Student: The target is the 16S rRNA (guanine(966)-N(2))-methyltransferase RsmD from Nitrospirota: MRVIAGSHRGRRLSGPQGTALRPTSDKVRGAIFSILGTQVLGSRVLDLYAGTGAVGIEALSRGASAVTFVESDLRTVQLLQKNLRTCQLLDRAQVHAGQAAAFLKRKDCWGGPYDILFADPPYAASDELDVLIHAWRPGLLSEHAAVMIEHDSRIELPASIDHATLVRRYVYGDTTLYLYGVSTSASAAS

The starting antibody Fv, numbered sequentially along each chain, is: VH: QVQLVQSGAEVKKPGASVKVSCKASGYTSANQLINWMRQAPGQGLEWMGWIFPLGGLTTYADKFQGRVTFTLDTSISTAYMELSRLRSDDTAVYYCARAQKFGNYFAIAYWGQGTLVTVSS VL: DVVMTQSPLSLPVTLGQPASISCRSSQSFLNLFINKNVHWYLQKPGQSPQLLIYLVSKRFSGVPDRFSGSGSGTDFTLKISRVEAEDVGVYYCMQYLQAKGTFGQGTKLEIK

Computed backbone of the complex, before any changes:
Amino acid sequence: MRVIAGSHRGRRLSGPQGTALRPTSDKVRGAIFSILGTQVLGSRVLDLYAGTGAVGIEALSRGASAVTFVESDLRTVQLLQKNLRTCQLLDRAQVHAGQAAAFLKRKDCWGGPYDILFADPPYAASDELDVLIHAWRPGLLSEHAAVMIEHDSRIELPASIDHATLVRRYVYGDTTLYLYGVSTSASAAS
Amino acid sequence: QVQLVQSGAEVKKPGASVKVSCKASGYTSANQLINWMRQAPGQGLEWMGWIFPLGGLTTYADKFQGRVTFTLDTSISTAYMELSRLRSDDTAVYYCARAQKFGNYFAIAYWGQGTLVTVSS
Amino acid sequence: DVVMTQSPLSLPVTLGQPASISCRSSQSFLNLFINKNVHWYLQKPGQSPQLLIYLVSKRFSGVPDRFSGSGSGTDFTLKISRVEAEDVGVYYCMQYLQAKGTFGQGTKLEIK
């Protein structure tokens, strides 16, 4: 797979051995950044289920100032670090080898506040809800942060849960992108 | 105070190129989104595109794709717009402008004084 | 691409009276935690454009409080509660989202 656009457009990413899981397609990855538009520029990004880093590296190529990558599988972490080295992006990356749920609980590990959070969790039902519940812990996200969840189109994610409110769905065949923000009931009054 | 100072007016013949400069105070330290616009005589504002310093990223309006190039020299805090294969309908005032980030969004906040480019046949 | 359509294109107003300018986006900018990325500019005769309103409703520094912005979905409005002579010029709405910018056609405000 390749970086689609930006300063590293066309760079190849190592992923065949570590991509037995369903990788984000070029179409879906392109859509993520079309939706975010200029919000990526100068942003701090959290790639919470990073895999080989395709999404987070695309963010860096498109002008994100920094990305924190969270990945639990050691072989996948090694591929991610290789990809970052090959792209000469190590100086704008923080790689956290560990589980996403643990990362969200450990404020001392955060490189935020983050303006954008990506998550493509395994289809276990509780992982995406855990992200939505815990993403707005004090200090993790900036005031206007966007939370993007990639998930199976057959599974409907909630319109609201705790502090998270669904802004919009974007359906791309079997994959749906869910854009969340903070509940507007109190803050929208200003 | 943000200030953008553009190069002076130019007269060009059809088929030539023009390069307009835009010098910004405090330019080197910020994540700045530099936009370029133009305005033909008696007409409205037309967006041409932007350049972002980190990674030298550019986006051009479709109308100008292939004829316009944005560059940036951070050592002298100067952005450049070069428009090639000039036609008489490229006669316009060309503006640079800095977009400021408000939360997660940009809004164009500071404009240069404009540079008149006249293309006469 | 997003198209921004302004109405009216010509706006003669009596001094001291209110004025209202409409702008419609070809795409909705619904965002539950922020105002939409729609901005308003004034270009006075012989001058560069200047920012009046950003993020739909926020006044830029130094802009008099007689200027206000509102809107949601596809429809946005700039209002001047009481027009003064210095308000003469061309008003533009602008969308700045999804990597590209687009200006409306402009509304020329003149004193009758």

Tutor: All structures and binding outcomes here are computed, not measured.

Student: What does heavy Asn104Gln do?

Tutor: The calculation disfavors it. In CDR-H3, Asn104 hydrogen-bonds to the backbone of target Asp115 and His144. Glutamine stays on His144 but gives up the Asp115 bond and the packing against target Gln39. Its extra methylene probably carries the amide out of position.

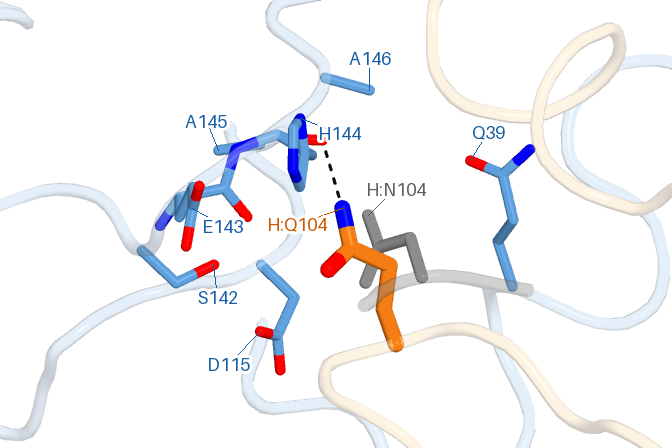
Heavy Asn104Gln near target Gln39, Asp115 and His144, with the old side chain gray, the new one orange and target residues blue. Each close-up shows one of several predicted models, with close polar atoms joined by dashes; the text follows the consensus of the predictions, so the two can differ.

Student: And its neighbor, heavy Gly103Leu?

Tutor: The calculation is indifferent. Glycine grazes target His144, whereas leucine rests against both Glu143 and His144. Heavy Asn104 meanwhile leaves target Gln39, which may offset the gain.

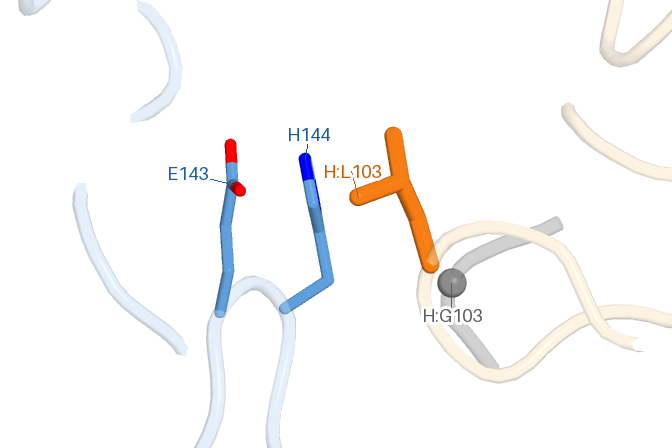
Heavy Gly103Leu beside target Glu143 and His144.

Student: What about heavy Phe106Ser with light Phe33Thr?

Tutor: That pair is strongly disfavored. Heavy Phe106 in CDR-H3 lies against target Thr38 and Leu41, and serine holds neither. Light Phe33 in CDR-L1 covers target Ala145 and Val167, while threonine only skims the area around Val167. Lost aromatic packing probably outweighs a new hydrogen bond from light Gln98 to target Ser34, though this variant cannot apportion the blame.

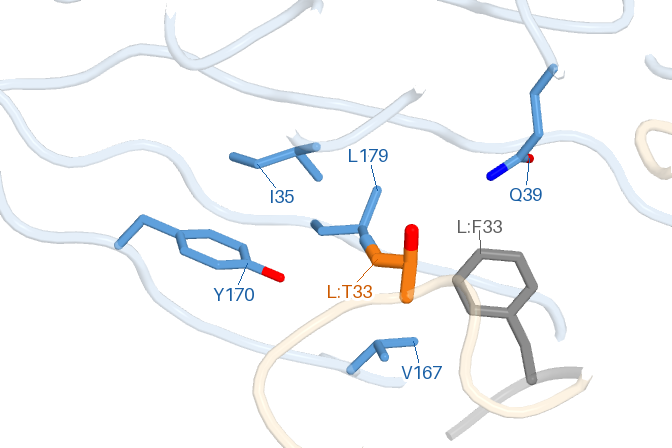
Light Phe33Thr near target Ile35, Gln39, Val167 and Leu179, with the old binder overlaid on the new pose.

Student: How does light Phe33Glu fare with light Leu97Trp?

Tutor: About level with the incumbent, which is still the starting design. Glutamate retains just a faint touch on target Val167, and neither residue at light 97 in CDR-L3 makes a lasting contact. Light Gln98 gains a bond to the backbone of target Ser34. The ring at light 33 therefore seems dispensable.

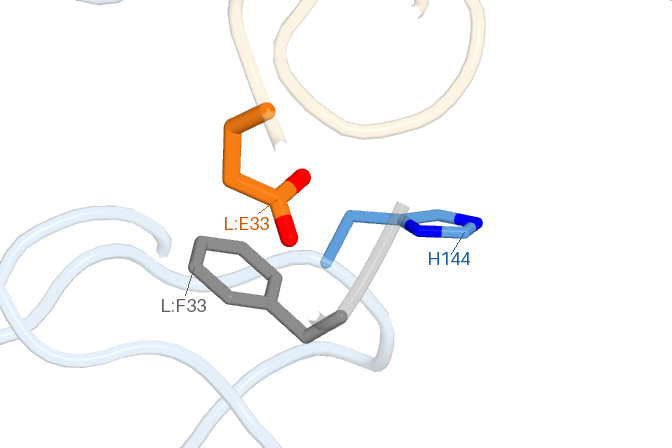
Light Phe33Glu and target His144, with the old binder overlaid on the new pose.

Student: Suppose heavy Gly103Leu comes with light Leu32Ser.

Tutor: The variant is neither favored nor disfavored. Heavy Leu103 settles against target His144, while light 32 in CDR-L1 trades packing on target Val167 for a brush with Tyr170. The effects may cancel, or both may be small.

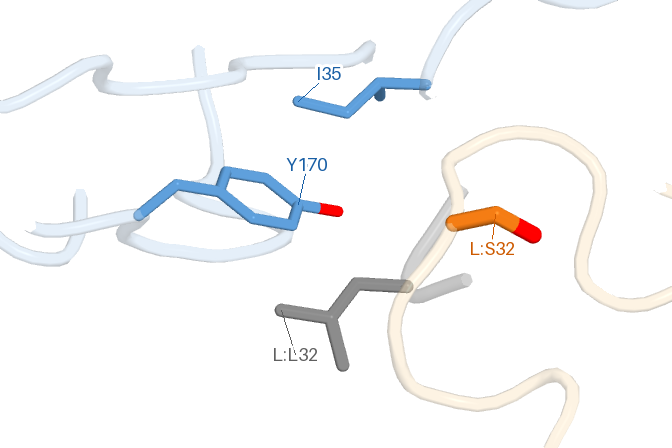
Light Leu32Ser near target Ile35 and Tyr170, with the old binder overlaid on the new pose.

Student: What happens with heavy Gly55Leu?

Tutor: The calculation disfavors it heavily. This CDR-H2 glycine only grazes target Ser7. Leucine reaches target Arg92, but heavy Leu54 loses its own contact there. A side chain may crowd its neighbor or distort a turn that needs glycine's flexibility.

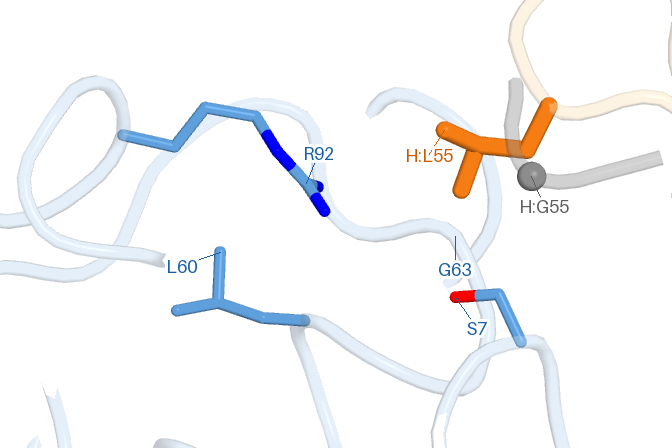
Heavy Gly55Leu among target Ser7, Leu60, Gly63 and Arg92.

Student: And light Ser28Asp?

Tutor: It makes no appreciable difference to the prediction. Neither residue at this CDR-L1 position engages the target steadily, so the added charge apparently finds no partner.

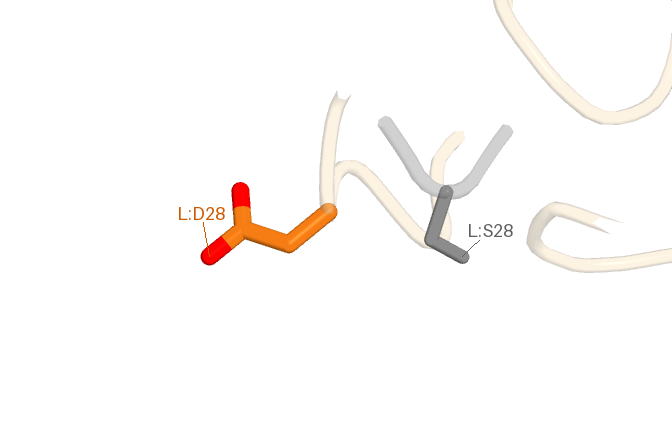
Light Ser28Asp, with the old binder overlaid on the new pose and no target residue near enough to draw.

Student: What does heavy Leu54Tyr bring?

Tutor: It is disfavored. In CDR-H2, leucine fits against target Gly63 and Arg92. Tyrosine keeps Arg92 but shifts from Gly63 to Ser65, suggesting that a compact aliphatic group suits this patch better than a ring.

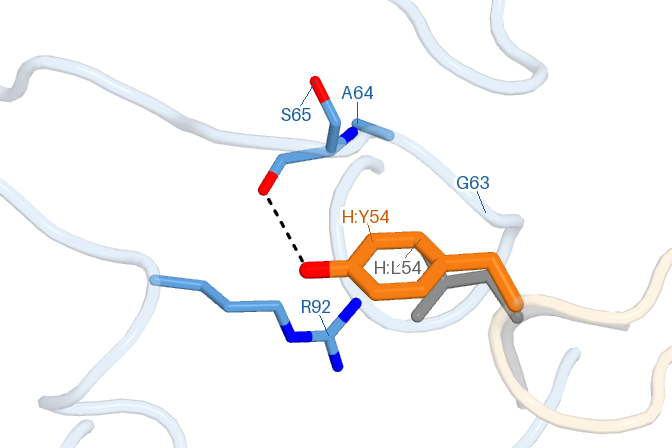
Heavy Leu54Tyr beside target Gly63, Ser65 and Arg92.

Student: How about light Leu30Val?

Tutor: The calculation has no preference. The CDR-L1 leucine has no stable contact. With valine, the backbone bonds to target Arg168, and heavy Lys101 gains a bond to the backbone of target Gly42. The contacts do not explain why this brings no advantage.

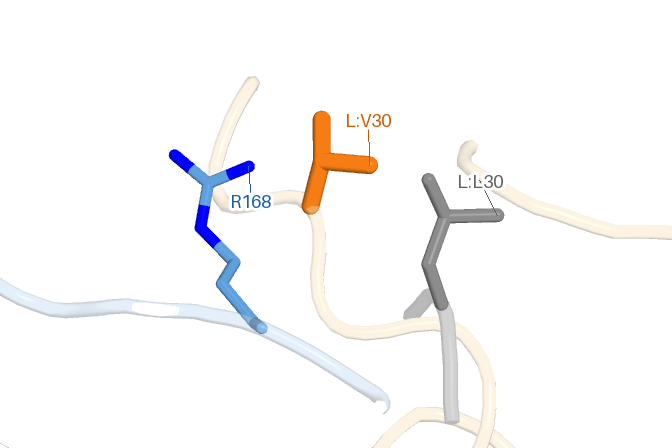
Light Leu30Val and target Arg168, with the old binder overlaid on the new pose.

Student: What of heavy Phe106Trp together with light Phe33Glu?

Tutor: This variant is favored and becomes the incumbent, carrying both substitutions forward. Tryptophan preserves the packing on target Thr38 and Leu41 and adds hydrogen bonding to their backbone, plausibly through the indole NH that phenylalanine lacks. Light 33 lets go of target Ala145 and Val167, and heavy Asn104 leaves target Gln39. The new bonding is a reasonable explanation, but neither substitution is tested alone.

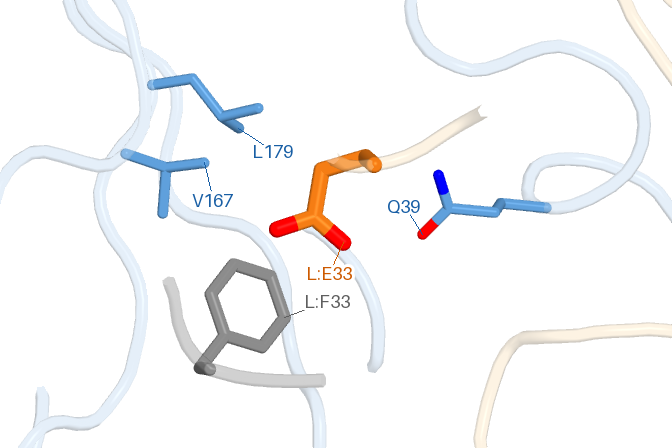
Light Phe33Glu near target Gln39, Val167 and Leu179, with the old binder overlaid on the new pose.

Student: On that background, what does heavy Leu54Trp do?

Tutor: The calculation disfavors it. Leucine here contacts target Ser65 and Arg92, while tryptophan holds only Arg92, and light Leu32 comes off target Val167. As with tyrosine, an aromatic ring seems a poorer fit.

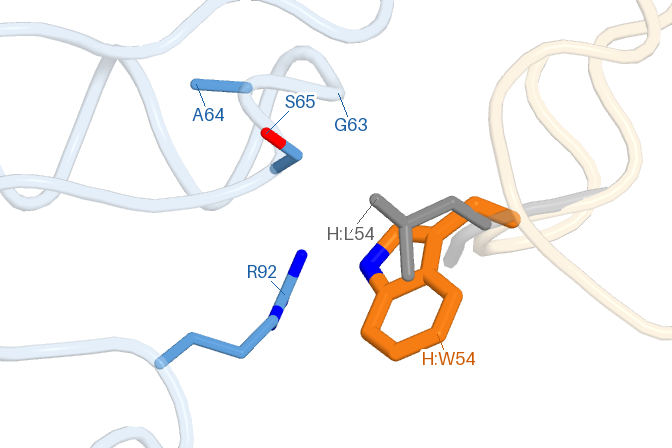
Heavy Leu54Trp beside target Gly63, Ser65 and Arg92.

Student: And heavy Trp50Leu with heavy Tyr105Val?

Tutor: They are disfavored by a wide margin. Heavy Trp50 in CDR-H2 leans on target Leu41, and heavy Tyr105 in CDR-H3 on target Gln39. Neither replacement keeps a steady contact, presumably for lack of reach, although heavy Asn104 returns to Gln39. Their separate costs are unknown.

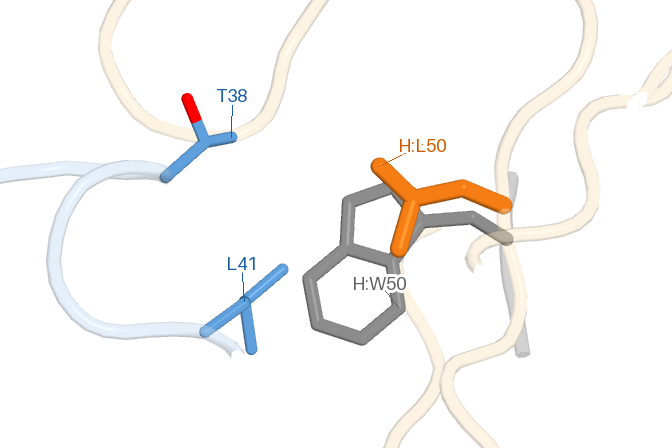
Heavy Trp50Leu near target Thr38 and Leu41.

Student: What about heavy Trp50Asp with heavy Phe52Thr?

Tutor: The calculation strongly disfavors them and cannot place the antibody reliably, so the new contacts are unknown. In the incumbent, these CDR-H2 rings both meet target Leu41, and heavy Phe52 also meets target Gly63. Small polar residues would probably cover that leucine poorly.

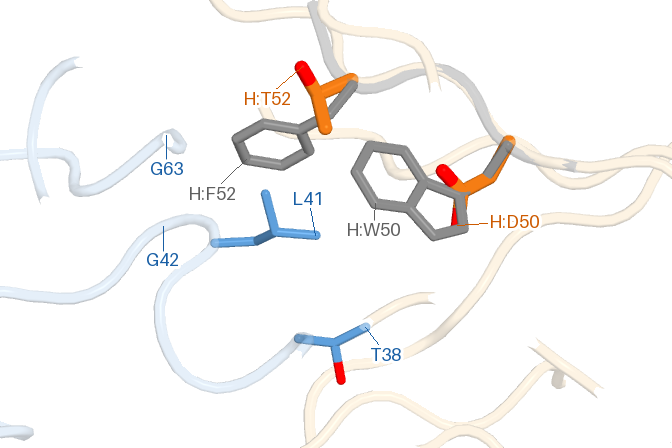
Heavy Trp50Asp and Phe52Thr near target Thr38, Leu41 and Gly63, with the variant overlaid on the earlier design's pose.

Student: How does light Gln98Leu compare?

Tutor: It is disfavored. The CDR-L3 glutamine lightly touches target Ser34 and Gly37, and leucine brushes only Ser34. Light Leu32 also loses target Val167. A polar residue may suit this edge better, but such faint contacts explain little.

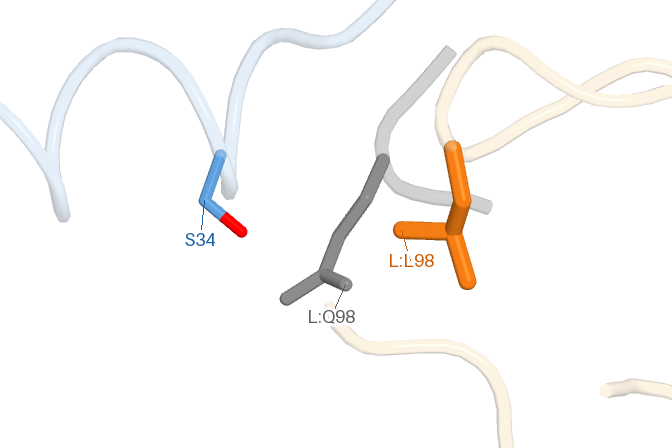
Light Gln98Leu beside target Ser34.

Student: What comes of heavy Gly55Asn with light Ile34Leu?

Tutor: The pair is sharply disfavored. Asparagine extends glycine's glancing contact with target Ser7 to the stretch from Leu60 to Gly63, and heavy Leu54 again loses target Arg92. Light 34 in CDR-L1 has no steady contact either way. Heavy Lys101 and Asn104 gain contacts with target Gln39, without rescuing the variant. The echo of heavy Gly55Leu suggests that the glycine matters, though the light substitution may contribute.

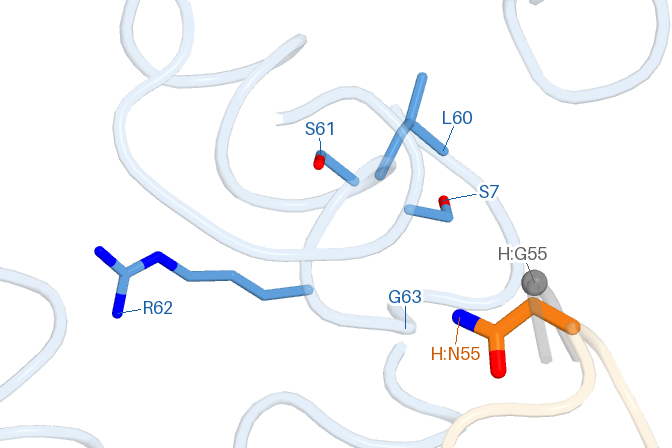
Heavy Gly55Asn near target Ser7 and Leu60 through Gly63.

Student: And light Tyr96Leu?

Tutor: The calculation favors it, making it the new incumbent. In CDR-L3, tyrosine's packing against target Thr38 gives way to hydrogen bonds to that residue from the backbones of light Leu96 and Leu97. Light Leu30 gains packing on target Ser34, while light Leu32 leaves target Val167. The smaller side chain may let the loop sit closer.

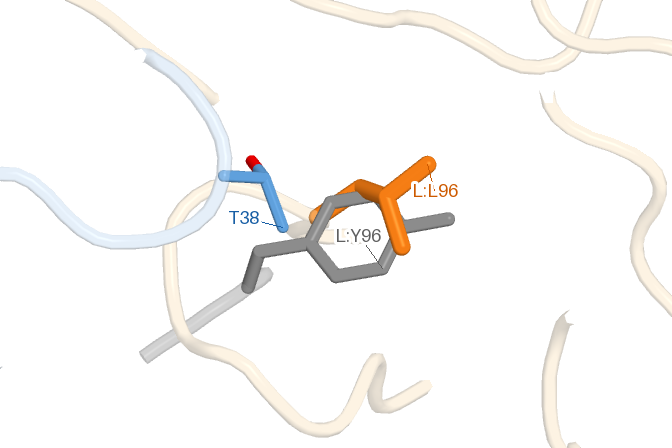
Light Tyr96Leu beside target Thr38.

Student: Which design is best overall?

Tutor: The one combining heavy Phe106Trp, light Phe33Glu and light Tyr96Leu. It is strongly favored over the start, and its interface is predicted with confidence. Its sequence is: VH: QVQLVQSGAEVKKPGASVKVSCKASGYTSANQLINWMRQAPGQGLEWMGWIFPLGGLTTYADKFQGRVTFTLDTSISTAYMELSRLRSDDTAVYYCARAQKFGNYWAIAYWGQGTLVTVSS VL: DVVMTQSPLSLPVTLGQPASISCRSSQSFLNLEINKNVHWYLQKPGQSPQLLIYLVSKRFSGVPDRFSGSGSGTDFTLKISRVEAEDVGVYYCMQLLQAKGTFGQGTKLEIK

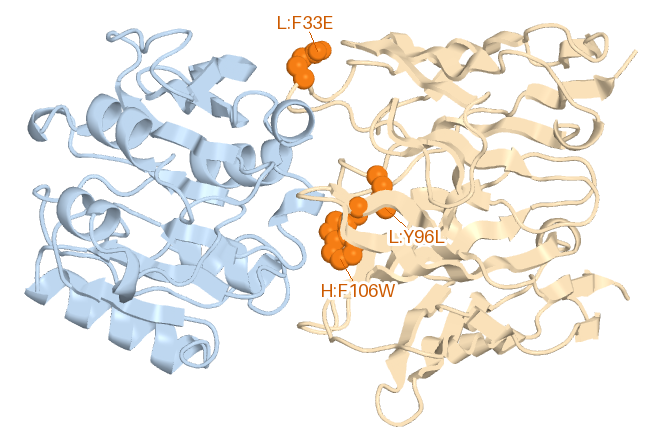
The final complex, with the target pale blue, the binder pale orange and side chains that differ from the start as orange spheres.

Student: What does this target want from a binder?

Tutor: The predictions favor a hydrophobic cover over target Thr38 and Leu41, built from heavy Leu33, Trp50, Phe52 and Trp106, with heavy Tyr105 against target Gln39. Around it they favor hydrogen bonds to the target's backbone: heavy Trp106 to Thr38 and Leu41, and the short amide of heavy Asn104 to Asp115 and His144. In the final model, heavy Lys101 also forms a salt bridge with target Asp115, and heavy Leu57 rests on target Gly6, Ser7 and Arg62, though neither position is varied.

Leucine is preferred at heavy 54, against target Arg92, and at light 96, where the loop backbone meets target Thr38. Light 28, 30 and 33 and heavy 103 appear more tolerant. The predictions argue against shrinking the heavy-chain aromatics, putting a ring at heavy 54, replacing heavy Gly55, lengthening heavy Asn104 or exchanging light Gln98 for leucine.